# Tuning a helical minibinder against a bacterial Tudor domain

The target is a bacterial protein annotated as a hypervirulence associated protein with a Tudor domain.

Target sequence: MVKGESVESVDMSERFSIGDHVAWNSEAGRVSGAIIRVHTRDFEYKGHTHRASPDDPQYEIQSDRTDHIAAHKGAALTLLDD

The binder starts as an 83-residue, three-helix design: SEDEEERIAEQLEDSLYLLIEEARANPRARRRIKRKLRRLKRELERQKRRLERRGRSRRDRELIRRYRELLREVRRFLRKMDQ

The target's site consists mostly of strands and loops. It offers histidines (His48, His50, His68, His72), basic residues (Lys46, Arg51, Lys73) and a stretch from Trp24 to Val31 that includes acidic Glu27.

Every structure and effect on binding described here comes from computation, not experiment. Each variant is built on and compared with the reference, the best design so far. The first reference is the starting design, which has no reliable docked position.

## 1. E6Y/E10N/L40K

For the E6Y/E10N/L40K variant, the interface is predicted to bind worse. Neither design docks convincingly, so contacts cannot explain the difference. The mutations are dropped.

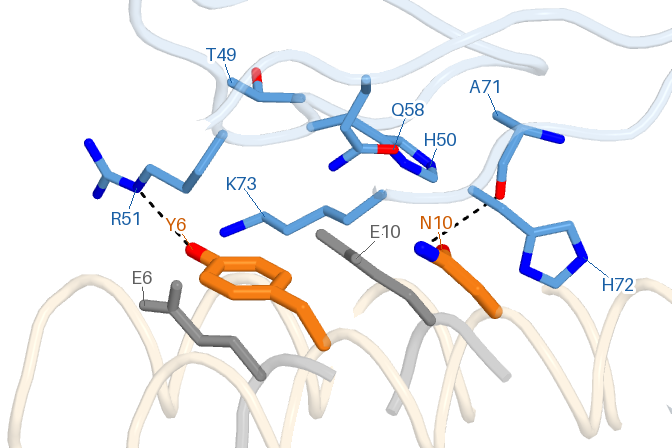
E6Y and E10N near target His50, Arg51 and Gln58, with old side chains gray, new ones orange and target residues blue. Each close-up shows one of several predicted models, with close polar atoms joined by dashes; the discussion ignores those that don't recur across predictions.

## 2. E13R

Relative to the reference, E13R weakens the predicted interaction. It reverses a charge on binder helix 1, but with no dependable pose the cause is unclear. Glu13 stays.

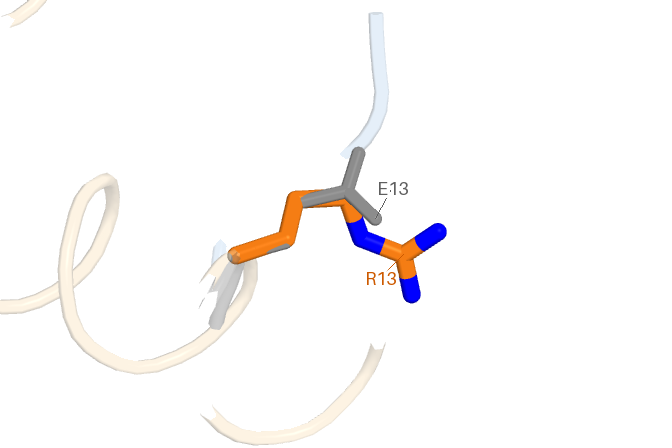
E13R, with the old binder overlaid on the new pose and no target residue close enough to draw.

## 3. E10Q/R66W

With E10Q/R66W, the binder's modelled hold tightens. A defined pose emerges: binder Gln10 hydrogen-bonds to target His50, Gln58 and the Ala71 backbone, while Trp66, on helix 3, lies against target His48 and His50. An amide can both donate and accept hydrogen bonds, and an indole offers histidines a broad face, so either mutation could contribute. This becomes the reference.

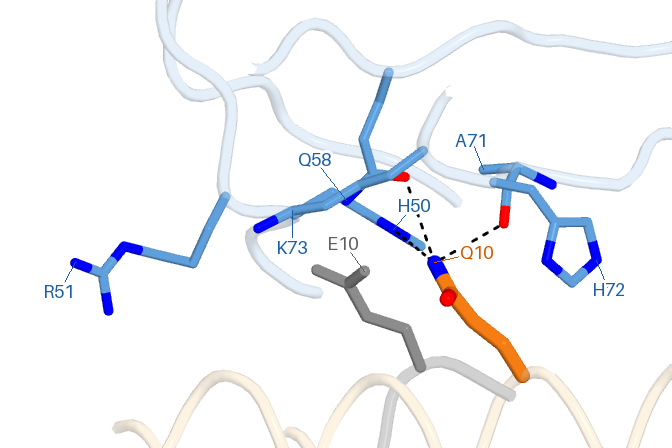
E10Q beside target His50, Gln58 and Ala71.

## 4. E2D/E6Q/W66S

The E2D/E6Q/W66S variant falls far below the reference in predicted binding. The pose dissolves, taking with it binder Glu2's salt bridge to target Arg51, Glu6's hydrogen bonds and Trp66's histidine contacts. Losing the large ring is a plausible cause, but it is not isolated. None of the mutations is kept.

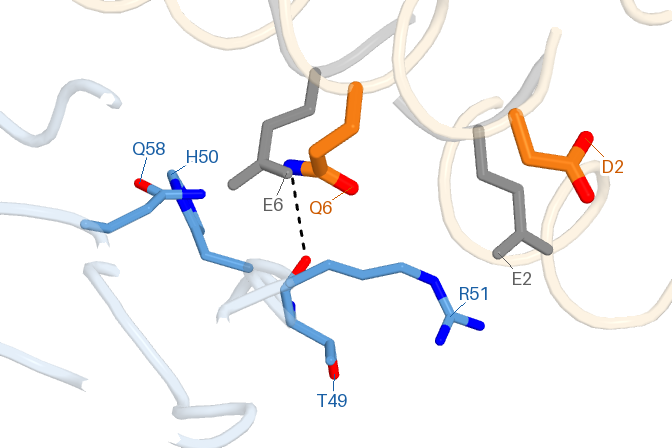
E2D and E6Q near target His50, Arg51 and Gln58.

## 5. Y17D

Y17D seems not to matter for predicted binding. On binder helix 1, Asp17 touches target His68 as the tyrosine did and adds a salt bridge to Lys46. Elsewhere, binder Glu6 loses its hydrogen bond to target Gln58, perhaps offsetting the gain. The reference stands.

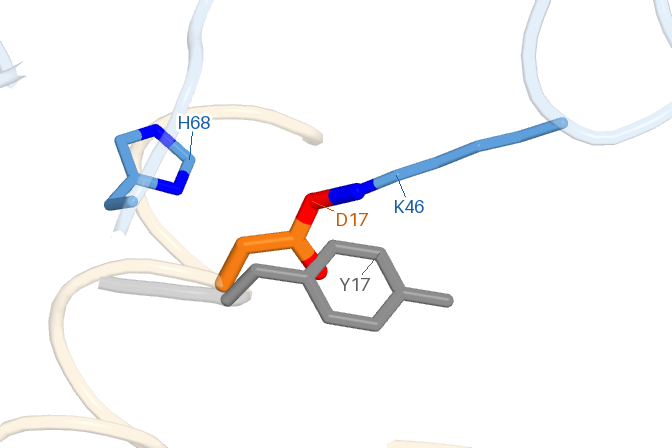
Y17D beside target Lys46 and His68, with the old binder overlaid on the new pose.

## 6. R7E/Y17D/E43K

Set against the reference, R7E/Y17D/E43K is a stronger predicted binder. Binder Asp17 repeats its contacts, and two previously idle positions reach the target: Glu7 grazes Lys73, and Lys43, on helix 2, forms a salt bridge with Glu27. Since Y17D alone was neutral, the gain probably involves one or both charge reversals, each complementing a nearby target charge. All three mutations are carried forward.

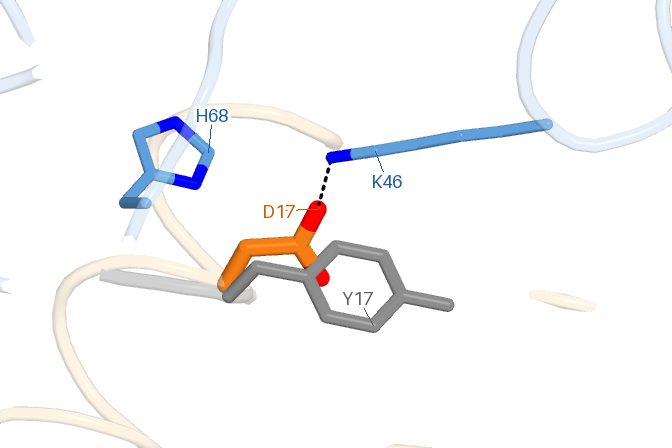
Y17D with target Lys46 and His68, the old binder overlaid on the new pose.

## 7. Q10D/D14A

For Q10D/D14A, the interface is predicted to bind far worse, and no reliable pose survives. In the reference, binder Gln10 bonds to target His50, Gln58 and Ala71, and binder Asp14 to target Trp24 and His68. Aspartate may be too short at position 10, and alanine's side chain cannot hydrogen-bond. Either could explain the collapse, and both are discarded.

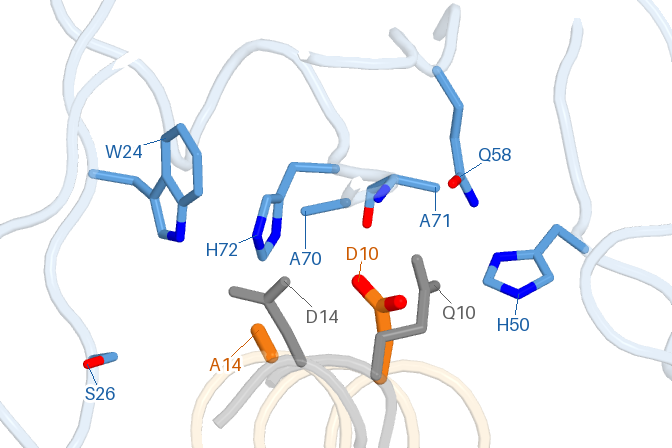
Q10D and D14A among target Trp24, His50, Gln58 and His72.

## 8. R59Q/W66Y

Relative to the reference, R59Q/W66Y makes the computed interaction weaker. Removing binder Arg59 relieves a like-charge encounter with target Arg51. However, binder Tyr66 reaches only target His48, where tryptophan also covered His50, and binder Glu69 loses its hydrogen bond to His48. The smaller ring is the likelier culprit. The reference is retained.

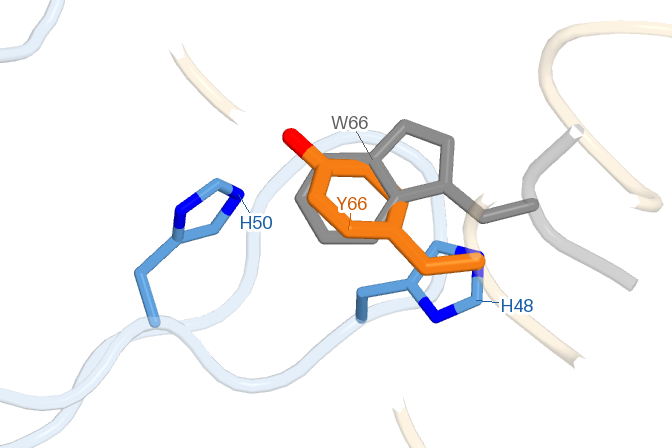
W66Y against target His48 and His50.

## 9. Q10E

Q10E leaves the modelled hold neither tighter nor looser. Binder Glu10 still bonds to target His50 and Gln58, though not to the Ala71 backbone. Reach may therefore matter more than charge here, which also hints that Trp66 drove much of variant 3's gain. Gln10 stays.

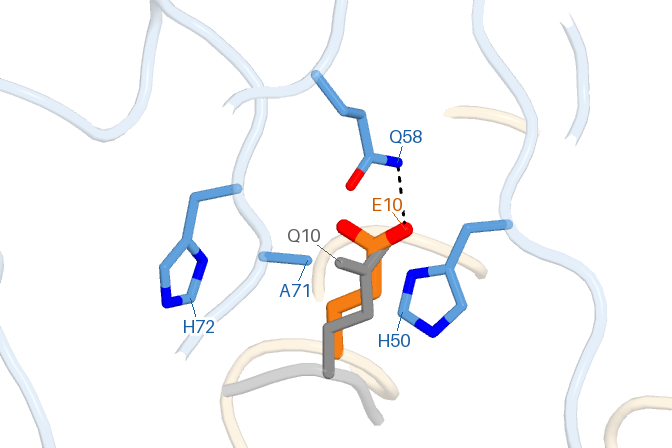
Q10E beside target His50, Gln58 and Ala71.

## 10. E6T

The E6T variant outperforms the reference in predicted binding. Binder Thr6 still rests against target Arg51 but gives up glutamate's salt bridge. Meanwhile, binder Asp3 meets target Arg51, Leu19 meets Glu27, and Arg59 bonds to the Thr49 backbone. The compact side chain may let the helices settle more favorably. Thr6 joins the reference.

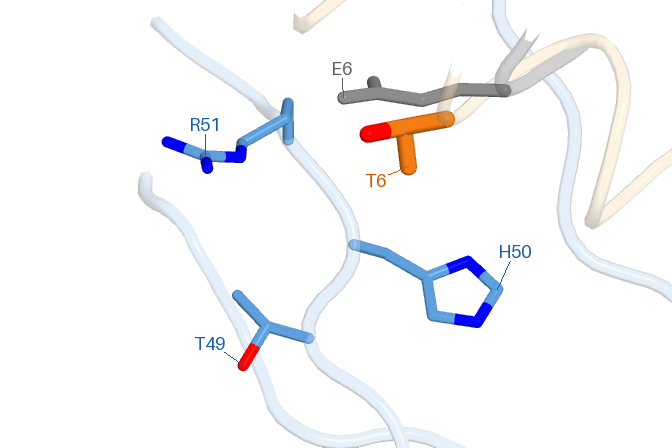
E6T near target Thr49, His50 and Arg51.

## 11. Q11K

Q11K seems to help predicted binding. Like the glutamine before it, binder Lys11 only brushes target His72 and Ala76, and binder Glu7 loses contact with target Lys73. The contacts do not explain the gain, but Lys11 is kept.

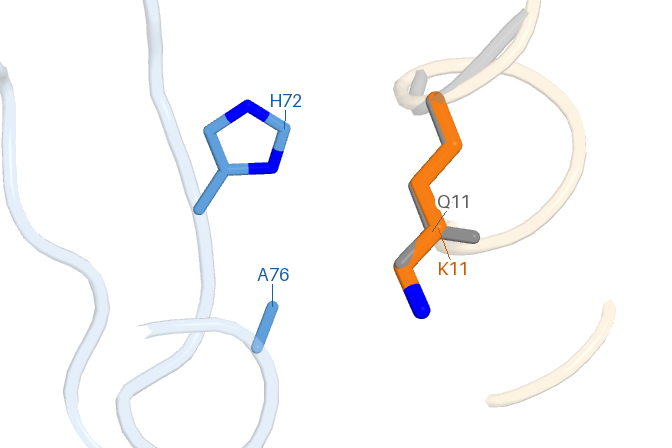
Q11K near target His72 and Ala76.

## 12. T6S/K36S

Set against the reference, T6S/K36S is a much weaker predicted binder. Both serines lose touch with the target, whereas binder Thr6 leaned on target Arg51 and Lys36, on helix 2, skimmed Glu27 and Ala28. Binder Glu21's hydrogen bond to target Thr66 also disappears. Serine may be too small or too poor a helix former at either position. Neither is kept.

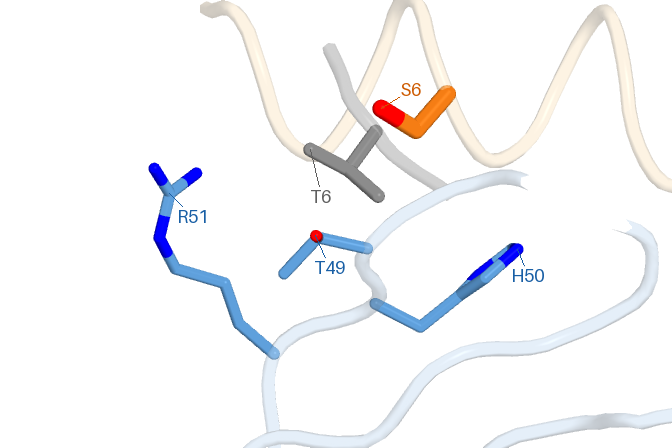
T6S near target His50 and Arg51.

## 13. E21Q/E69Y

For E21Q/E69Y, the interface is predicted to bind far worse. Binder Gln21 preserves the hydrogen bond to target Thr66 and adds contact with His68. Binder Tyr69, however, only grazes target His48, to which glutamate hydrogen-bonded. That points toward position 69, although the lost charge at 21 could also matter. Both glutamates stay.

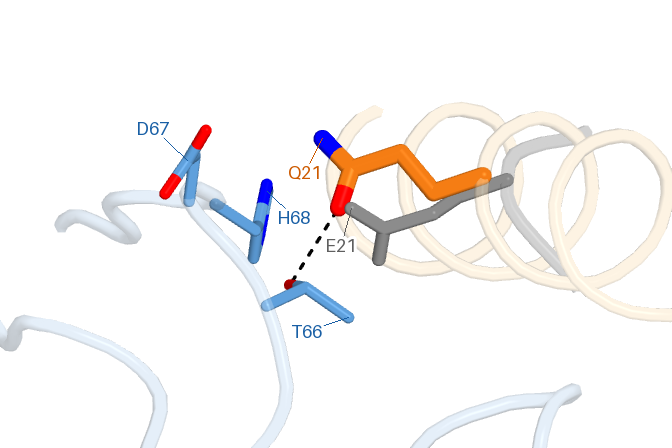
E21Q beside target Thr66 and His68.

## 14. S15G

Relative to the reference, S15G strengthens the predicted interaction. Binder Ser15 bonded to the target's Glu27 backbone, whereas Gly15 only lightly touches Ser26 through Ala28. The pose shifts: binder Lys11 meets target Ser26 and forms a backbone-to-backbone hydrogen bond with Glu27, Glu7 bonds to His72, and Asp3 and Thr6 leave Arg51. Glycine usually destabilizes helices, but here it may make room for the target's loop. This is the new reference.

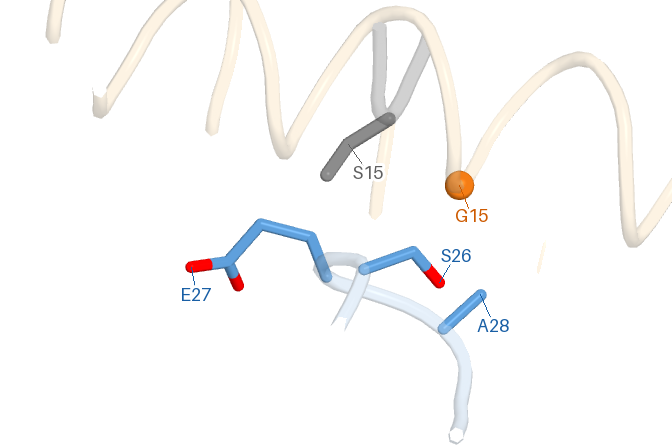
S15G facing target Ser26, Glu27 and Ala28.

## 15. R30A

R30A loosens the modelled hold considerably. Neither side chain at this helix 2 position steadily contacts the target, yet binder Asp3 loses a salt bridge to target Lys73 and Glu7 its bond to His72. The effect appears indirect, and local contacts do not explain it. Arg30 stays.

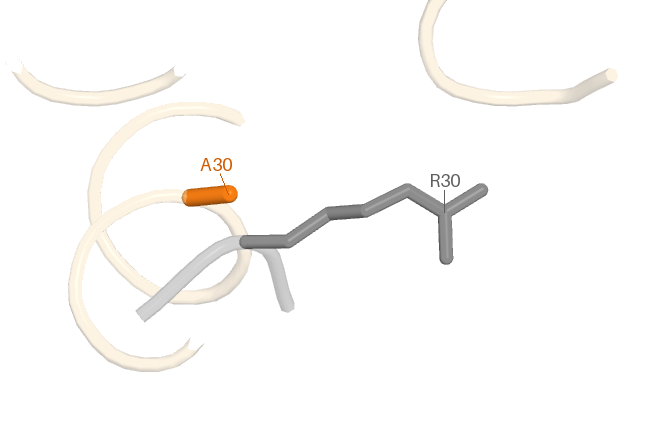
R30A, with the old binder overlaid on the new pose and no target residue within drawing range.

## 16. L18F

The L18F variant greatly underperforms the reference in predicted binding. Binder Leu18 nestles against target Ala28, Gly29 and Val31. Phenylalanine loses Gly29 and extends to Ser63, Thr66 and His68, while the contacts that binder Glu7 and Lys11 gained with S15G vanish. The bulkier ring probably pushes helix 1 out of place, so Leu18 is retained.

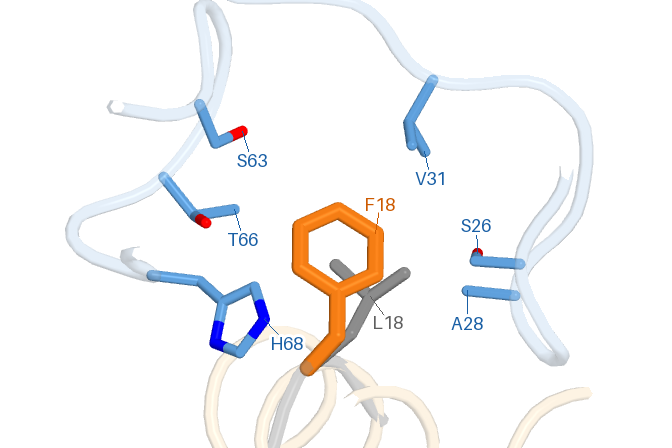
L18F among target Ala28, Val31, Thr66 and His68.

## 17. K36R

K36R seems to make no difference to predicted binding. Binder Arg36 hydrogen-bonds to the target's Ala28 backbone, where lysine now has no steady contact, but binder Glu7 loses its bond to target His72. These changes may cancel. Lys36 stays.

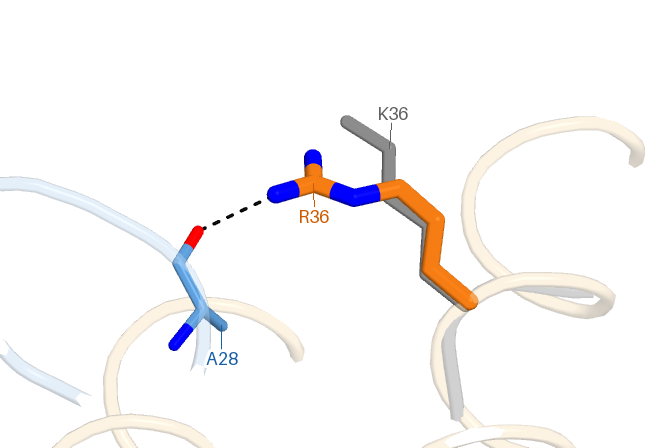
K36R beside target Ala28.

## 18. R59F

Set against the reference, R59F is an equivalent predicted binder. On binder helix 3, Arg59 only skims target Thr49, and phenylalanine makes no lasting contact, suggesting that this position contributes little. The reference is unchanged.

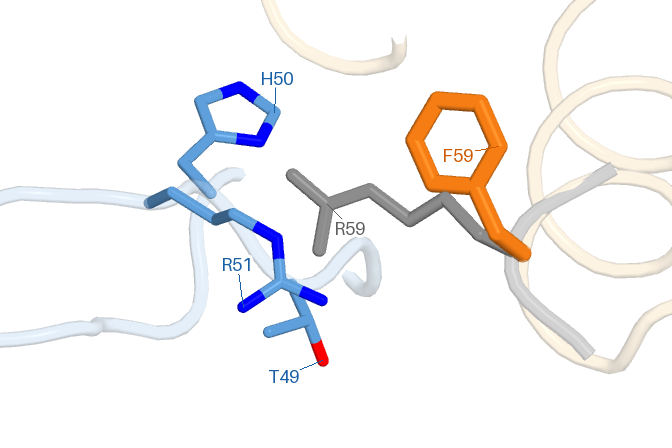
R59F near target Thr49, His50 and Arg51.

## What this target wants

The best design is variant 14, carrying E6T/R7E/Q10Q-independent helix 1 changes aside from none of the later mutations; in full, it differs from the start by E6T/R7E/E10Q/Q11K/S15G/Y17D/E43K/R66W. It has a well-defined modelled interface and is predicted to bind far better than the start.

Final sequence: SEDEETEIAQKLEDGLDLLIEEARANPRARRRIKRKLRRLKRKLERQKRRLERRGRSRRDRELIRWYRELLREVRRFLRKMDQ

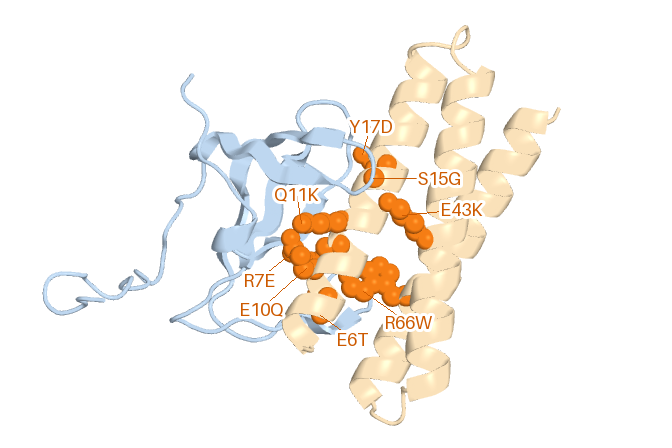
The final complex, with the target pale blue, the binder pale orange and side chains that differ from the start as orange spheres.

The predictions favor a polar helix 1 laid across the target's strands. Binder position 10 suits glutamine or glutamate, long enough to reach target His50 and Gln58, while binder Asp14 bonds to target Trp24, His68 and His72. Beside the target's Glu27 loop, glycine is favored over serine at binder position 15, and leucine over phenylalanine at 18. On helix 3, the favored arrangement has Trp66 covering target His48 and His50, with Glu69 bonding to His48.

Around this core, the best design matches charges, pairing binder Lys43 with target Glu27, Glu2 with Arg51 and Asp3 with Lys73. Binder Thr6, Lys11 and Arg30 are also favored, for less evident reasons.

The predictions argue against extra bulk at binder position 18 and against trimming Arg30 to alanine. Shortening positions 10, 14 or 66 and replacing Glu69 also look risky, though those changes were tested only alongside others. An added salt bridge or hydrogen bond does not by itself ensure better predicted binding, so each mutation is best judged by what happens across the whole interface.